Tuning a minibinder against a Veillonellaceae nucleotidyltransferase

The starting design is a 63-residue helical minibinder that rests its first two helices against a nucleotidyltransferase from Veillonellaceae.

Target sequence: MKSFELFSQGLKDFSRLKKEDLSNVFVLHGIVHWFMDEFDLGQQVFRDCLEKENSEFAITLTPKELLLDAYERYLFVSESTWLAMLEDRYYPDCCEPVEEKVRRIIRFYVPAFQAMEKEIIK

Starting design: MLSEEEAEELKEKYREFVRLVREKGPPNREYIRLAKRAVQAALEGDPGDLEEFEAILDAWRSQ

Structure prediction before any mutation:
């Protein structure tokens, strides 16, 4: 599944990006950009998996509806974490310091993506 | 603590439960939330609610 291959590669790319100087504000913005791309890939993986199980409505679900369906389907999906990511992806707080956003990405969102990579393929 | 094999078996039971709930009626979020909480706790080392999950699963299997 191409979306999963790209998603998995994104986690490998993050491991290299994380080794950069995190006091450098341009690295921090790079991590935020990486998060947005990785979240979009994760959403696509959820949608592709739903389509593979012959659910015709997968293409009609909004991003939020897709995450709520994924929450029900997969044990590894934390509803609160994935909805927080959705908010950060589509409704970012432009006043939040980038350092705080990166801290949240590293502490909460990266582990959620890692759980997805580990558990979603049967 | 569950062994790796027991953990995988429990995860498969949860997937079966979700399929049964979706096949036999509208999505039932309350039962899914209860089942998910019980299974997650067991995978984290607290199996105290596994009997409840298995009873819920058996009830859906028999419908």

From binder helix 1, Lys11 and Tyr14 lie against the target's loop residue Leu75, while Arg22 pairs with the acidic Asp69 and Glu72 on a target helix. From binder helix 2, Arg29 and Ile32 meet target Glu72, Arg33 reaches target Tyr71 and Glu79, and Lys36, Val39 and Gln40 gather around target Leu75.

All structures and outcomes here are computed, with no experimental confirmation. Each round makes replacements in the template, the best binder design so far.

1. Would the Gln40Asn variant be preferred over the template for engaging the target? Prediction: yes, it binds better. On helix 2, the shorter asparagine keeps glutamine's hydrogen bond to the backbone of target Leu75 and also nestles against that residue, suggesting a closer fit to the loop. Asn40 is carried forward.

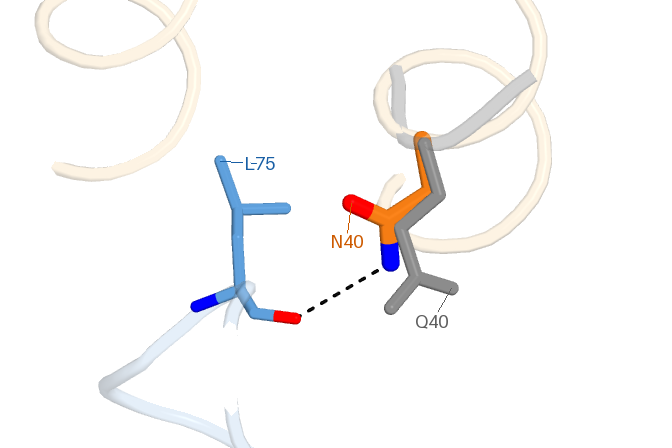
Gln40Asn beside target Leu75, with the old side chain gray, the new one orange and the target blue. In every panel, a dashed line is a polar contact in that particular model; the text goes by what most predictions agree on, which may be fewer bonds.

2. How is Tyr14Leu + Pro27Glu + Asn40Gln expected to bind compared with the template? Prediction: far more weakly. The variant has no reliable placement on the target. Leucine lacks the hydroxyl with which Tyr14 can bond to the backbone of target Glu72, and Gln40 reverses the previous gain, while Pro27 has no lasting contact to lose. Any of these could contribute, and the template stays.

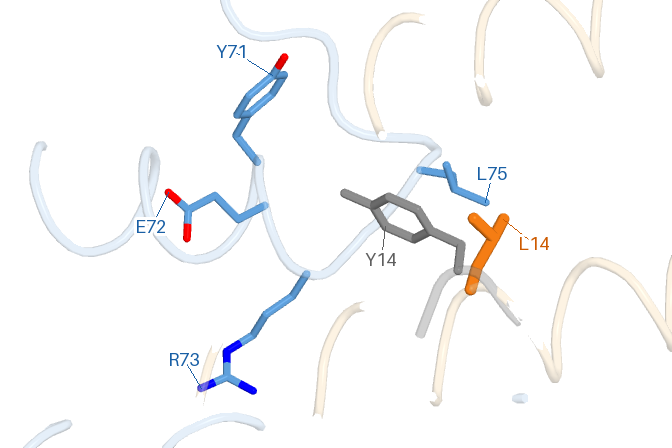
Tyr14Leu overlaid on the earlier pose, with target Tyr71, Glu72, Arg73 and Leu75.

3. What consequence does Arg15Pro have for modelled binding? Prediction: binding becomes much weaker. Arg15 makes no persistent target contact in this template, so lost contacts do not explain why the binder's position turns uncertain. Proline may disturb helix 1 in this particular sequence. The replacement is dropped.

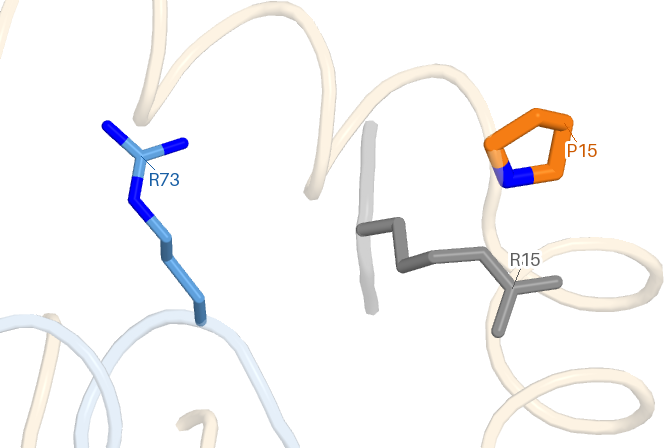
Arg15Pro overlaid on the earlier pose, with target Arg73.

4. Does Arg22Val affect how the binder binds the target? Prediction: it seems to, and binding weakens. Arginine forms salt bridges with target Asp69 and Glu72, whereas the short, neutral valine only grazes target Arg73. Those attractions apparently outweigh any repulsion between the binder's arginine and the target's. Arg22 stays.

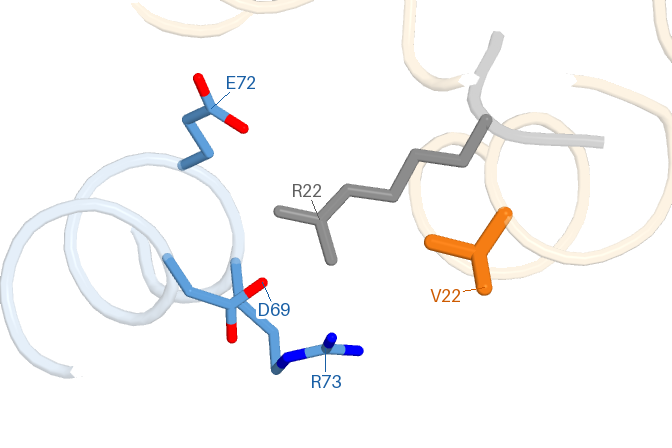
Arg22Val with target Asp69, Glu72 and Arg73.

5. Would Arg29Tyr + Ile32Arg + Val39Ile be preferred over the template? Prediction: no, the template binds far better and is kept. In it, Arg29 forms a salt bridge with target Glu72, Ile32 leans on the same residue, and Val39 touches target Leu75. The variant cannot be placed with confidence. Moving the charge and adding bulk may spoil the fit of helix 2.

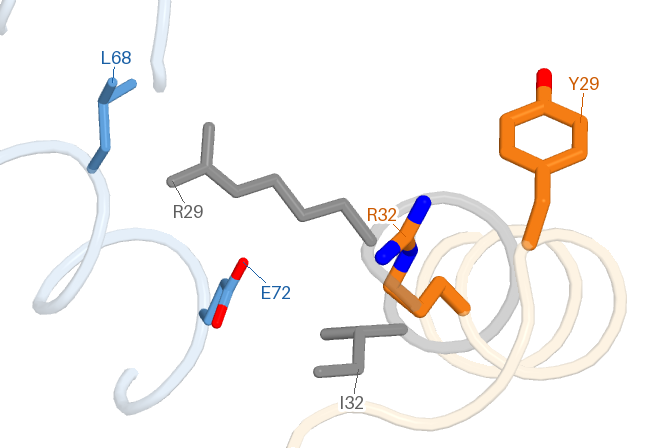
Ile32Arg and Arg29Tyr overlaid on the earlier pose, with target Leu68 and Glu72.

6. How does Arg22Gln + Arg29Glu + Arg33Met compare with the template in computed binding? Prediction: it binds more weakly. Gln22 merely brushes target Asp69, Glu72 and Arg73, and Glu29 loses the salt bridge to target Glu72. Position 33 makes only light contact before and after. Removing positive charge opposite an acidic surface is the likely cost, and the set is discarded.

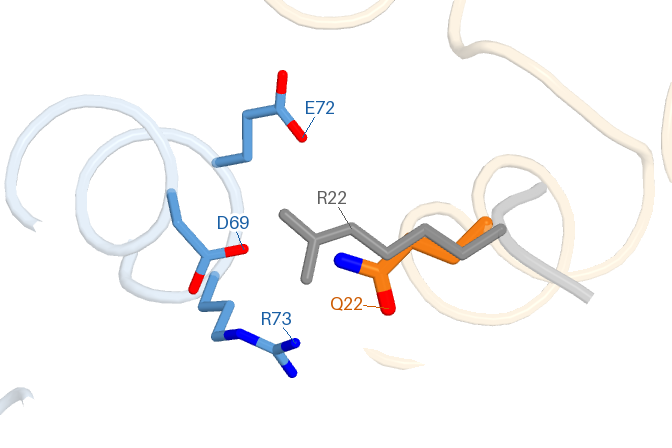
Arg22Gln with target Asp69, Glu72 and Arg73.

7. What does Asn28Tyr + Arg37Asp + Trp60Phe do to binding? Prediction: binding becomes stronger. None of these positions, 28 and 37 on helix 2 and 60 on helix 3, steadily touches the target before or after. Binder Arg22 does gain a hydrogen bond to the backbone of target Asp69, so the helices may settle differently, though no single replacement can be credited. All three join the template.

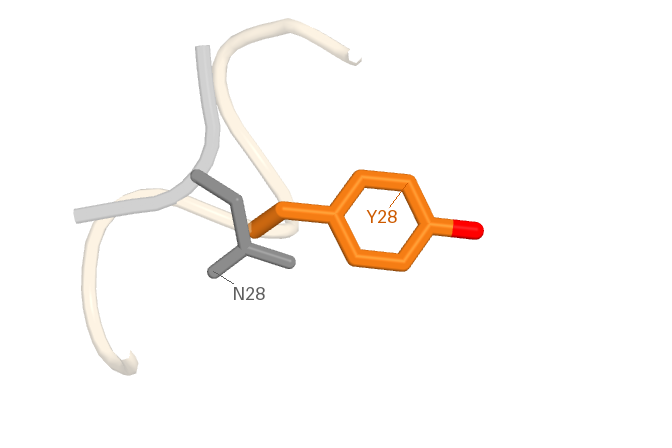
Asn28Tyr, with no target residue close enough to draw.

8. Does Arg33Ile make a difference to binding? Prediction: it appears to, and binding weakens. The salt bridge from helix 2 to target Glu79 gives way to a glancing contact with target Tyr71. Binder Arg29 picks up that glutamate, but Arg22 loses its new backbone bond, so the rearrangement seems not to compensate. Arg33 is retained.

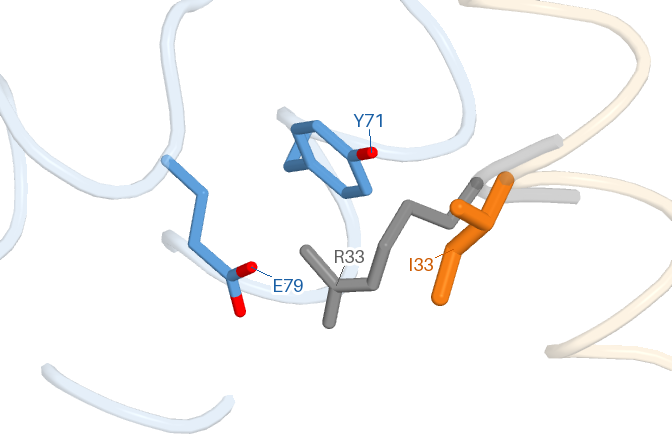
Arg33Ile with target Tyr71 and Glu79.

9. Would Lys11Leu + Arg33Glu + Lys36Gly be favored over the template? Prediction: no, the template binds much better and stays. No dependable arrangement emerges for the variant. Glycine cannot reproduce Lys36's hydrogen bonds to the backbone of target Tyr71, Tyr74 and Val77, and Glu33 would face the like charge of target Glu79. Both are plausible costs, as is altering Lys11's contact with target Leu75.

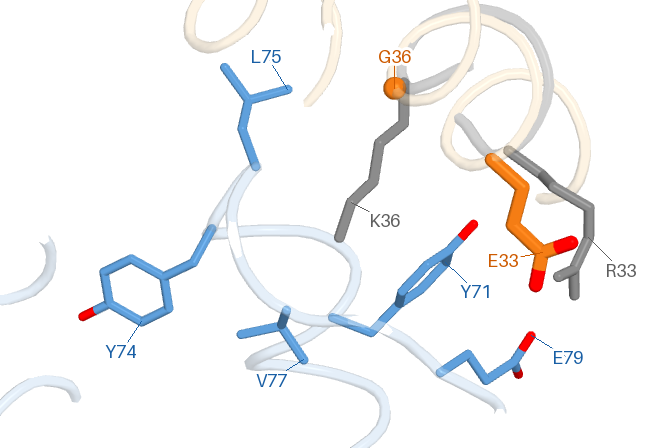
Lys36Gly and Arg33Glu overlaid on the earlier pose, with target Tyr71, Tyr74, Leu75, Val77 and Glu79.

10. How is Tyr14Leu + Ile32Val + Lys36Arg expected to bind relative to the template? Prediction: far more weakly. With its placement uncertain, the clues come from the template, which is kept. Tyr14 and Lys36 both bond to the target's backbone, and arginine's broad, flat tip may not fit where lysine's compact one does. Valine also offers less surface to target Glu72.

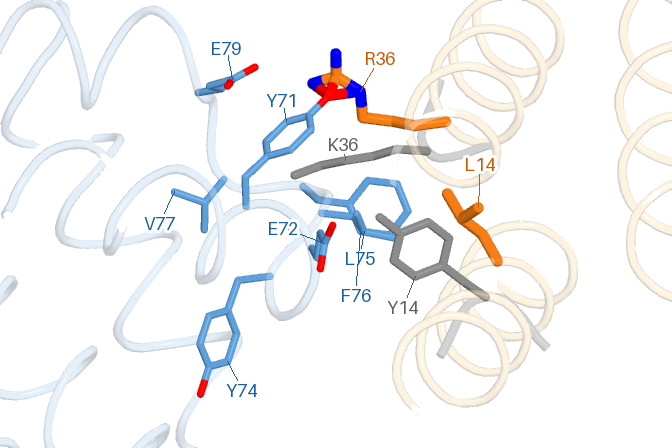
Lys36Arg and Tyr14Leu with target residues including Tyr71, Glu72, Tyr74, Leu75 and Val77.

11. What consequence does Val18Met + Arg22Glu + Val39Met have for binding? Prediction: it becomes much weaker. The variant finds no convincing position and is set aside. Glu22 would probably be repelled by target Asp69 and Glu72. The longer methionines could also crowd the spots where Val18 skims target Glu72 and Val39 meets target Leu75.

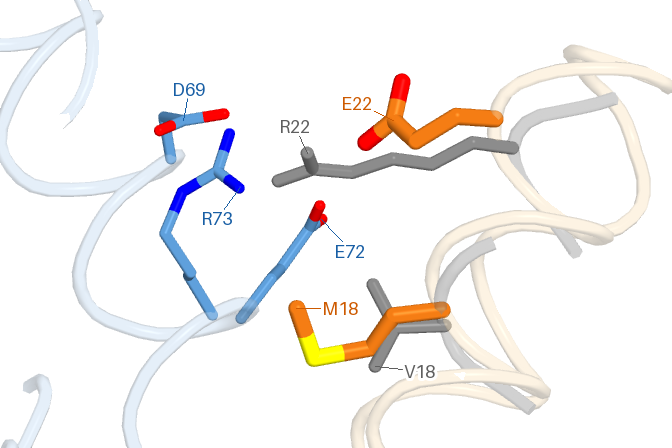
Arg22Glu and Val18Met overlaid on the earlier pose, with target Asp69, Glu72 and Arg73.

12. Does Arg22His + Ile32Arg + Asn40Tyr affect binding? Prediction: it seems to, and binding weakens sharply. The new contacts cannot be read reliably. Histidine, shorter and mostly neutral, is unlikely to sustain Arg22's salt bridges, and larger side chains at 32 and 40 may fit poorly against target Glu72 and Leu75. The template is unchanged.

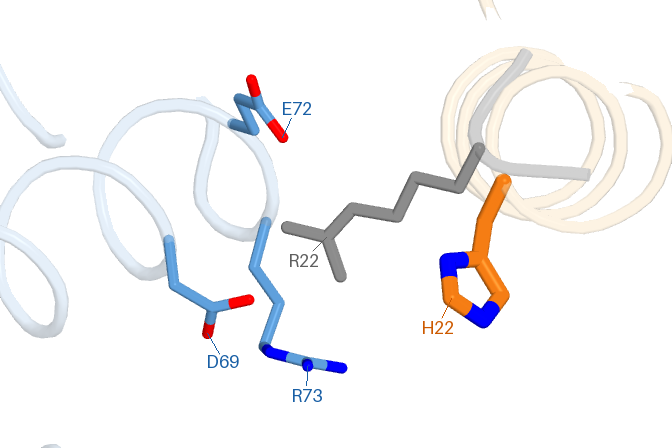
Arg22His overlaid on the earlier pose, with target Asp69, Glu72 and Arg73.

13. Would Lys11Glu + Arg22Tyr + Asn40Arg be preferred for engaging the target? Prediction: no, the template binds far better and remains. Glu11 gains a salt bridge with target Lys122 but sits near the like charge of target Glu119. Tyr22 touches and hydrogen-bonds to target Glu72 without arginine's charge pairing, and Arg40 contacts target Leu75 without bonding to its backbone. The new contacts appear to be poor substitutes.

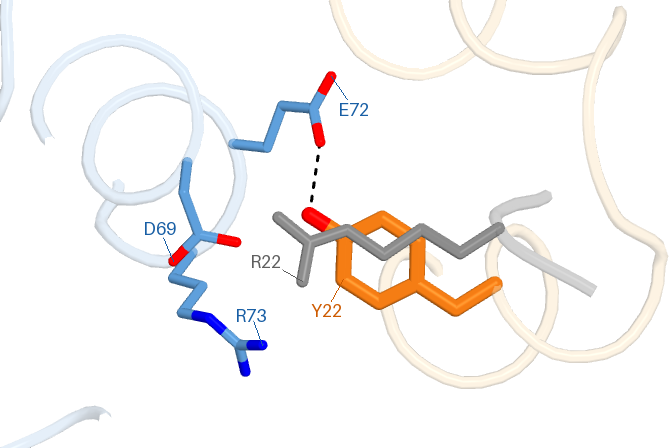
Arg22Tyr with target Asp69, Glu72 and Arg73.

14. How does Tyr14Leu + Leu20Glu + Lys36Arg compare with the template in modelled binding? Prediction: it binds much more weakly. Its position is unresolved, and it is dropped. Leu20, on helix 1, has no regular target contact, so suspicion falls on the pair shared with round 10, which alters side chains that grip the target's backbone. Neither round separates the two.

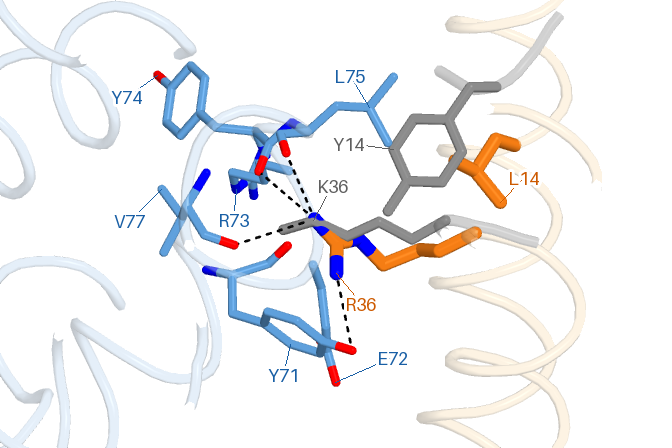
Lys36Arg and Tyr14Leu with target Tyr71, Glu72, Arg73, Tyr74, Leu75 and Val77.

15. What does Tyr14Phe + Arg22Val + Leu43Ile do to binding? Prediction: binding becomes far weaker. There is no trustworthy placement, and the template stands. Arg22Val is already unfavorable alone in round 4. The larger drop here may reflect phenylalanine's missing hydroxyl, although the change at Leu43, which just brushes target Leu75, could also matter.

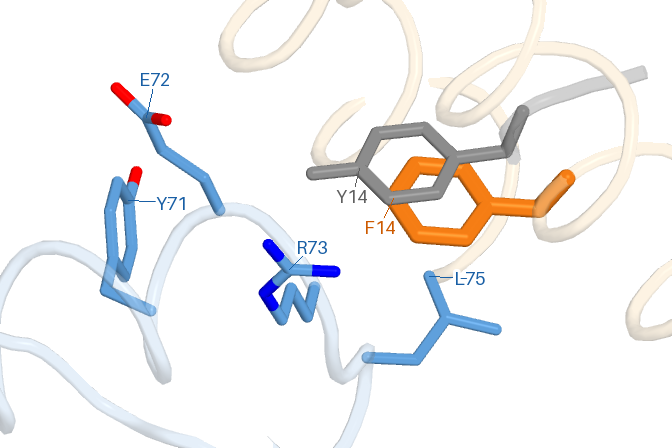
Tyr14Phe with target Tyr71, Glu72, Arg73 and Leu75.

16. Does Arg15Pro + Pro27Glu + Glu30Asp affect binding? Prediction: it seems to, and binding improves. The contacts do not explain this: none of these positions steadily meets the target before or after, and binder Lys11 even loses its packing against target Leu75. Given round 3, the effect of Pro15 apparently depends on the rest of the sequence. All three are carried forward.

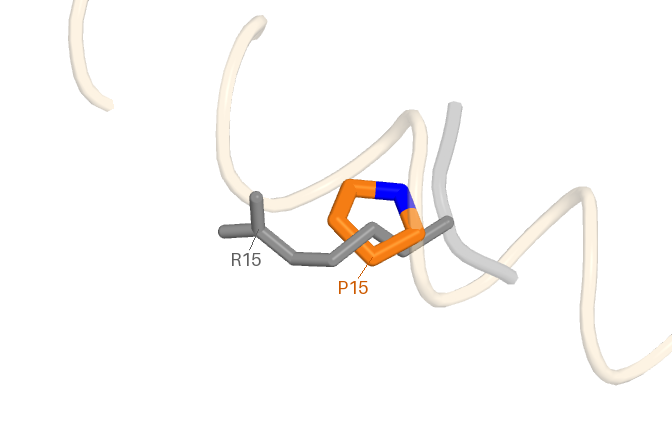
Arg15Pro, with no target residue close enough to draw.

The best design combines Arg15Pro + Pro27Glu + Asn28Tyr + Glu30Asp + Arg37Asp + Gln40Asn + Trp60Phe. It is predicted to bind far better than the start, with a confidently modelled interface.

Final design: MLSEEEAEELKEKYPEFVRLVREKGPEYRDYIRLAKDAVNAALEGDPGDLEEFEAILDAFRSQ

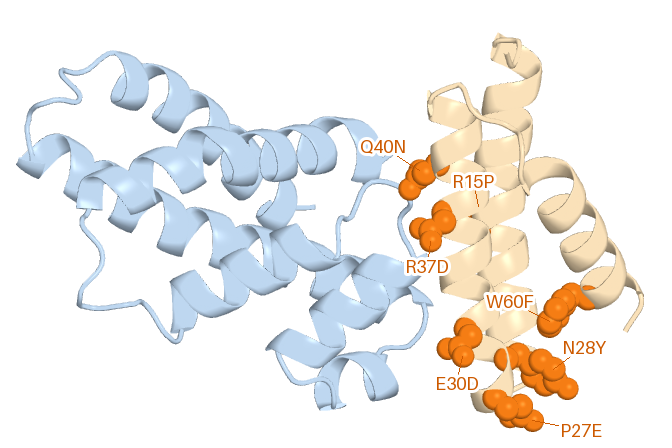
The final complex, with the target pale blue, the binder pale orange and side chains that differ from the start as orange spheres.

For this target, the predictions favor long, positive side chains facing its acidic residues: binder Arg22 at target Asp69 and Glu72, Arg29 at target Glu72, and Arg33 at target Glu79. They also favor hydrogen bonds to the target's backbone, supplied by binder Tyr14, Lys36 and a short amide, Asn40. Compact hydrophobic side chains, Ile32 and Val39, complete the fit against target Glu72 and Leu75. Single replacements support the choices at 22, 33 and 40, while the others rest on contacts and combined changes.

The predictions argue against neutralizing or reversing those arginines, swapping Tyr14 or Lys36 even for similar residues, and adding bulk at 32, 39 or 40. They favor preserving this face and varying positions away from it, checking each change in its own sequence context.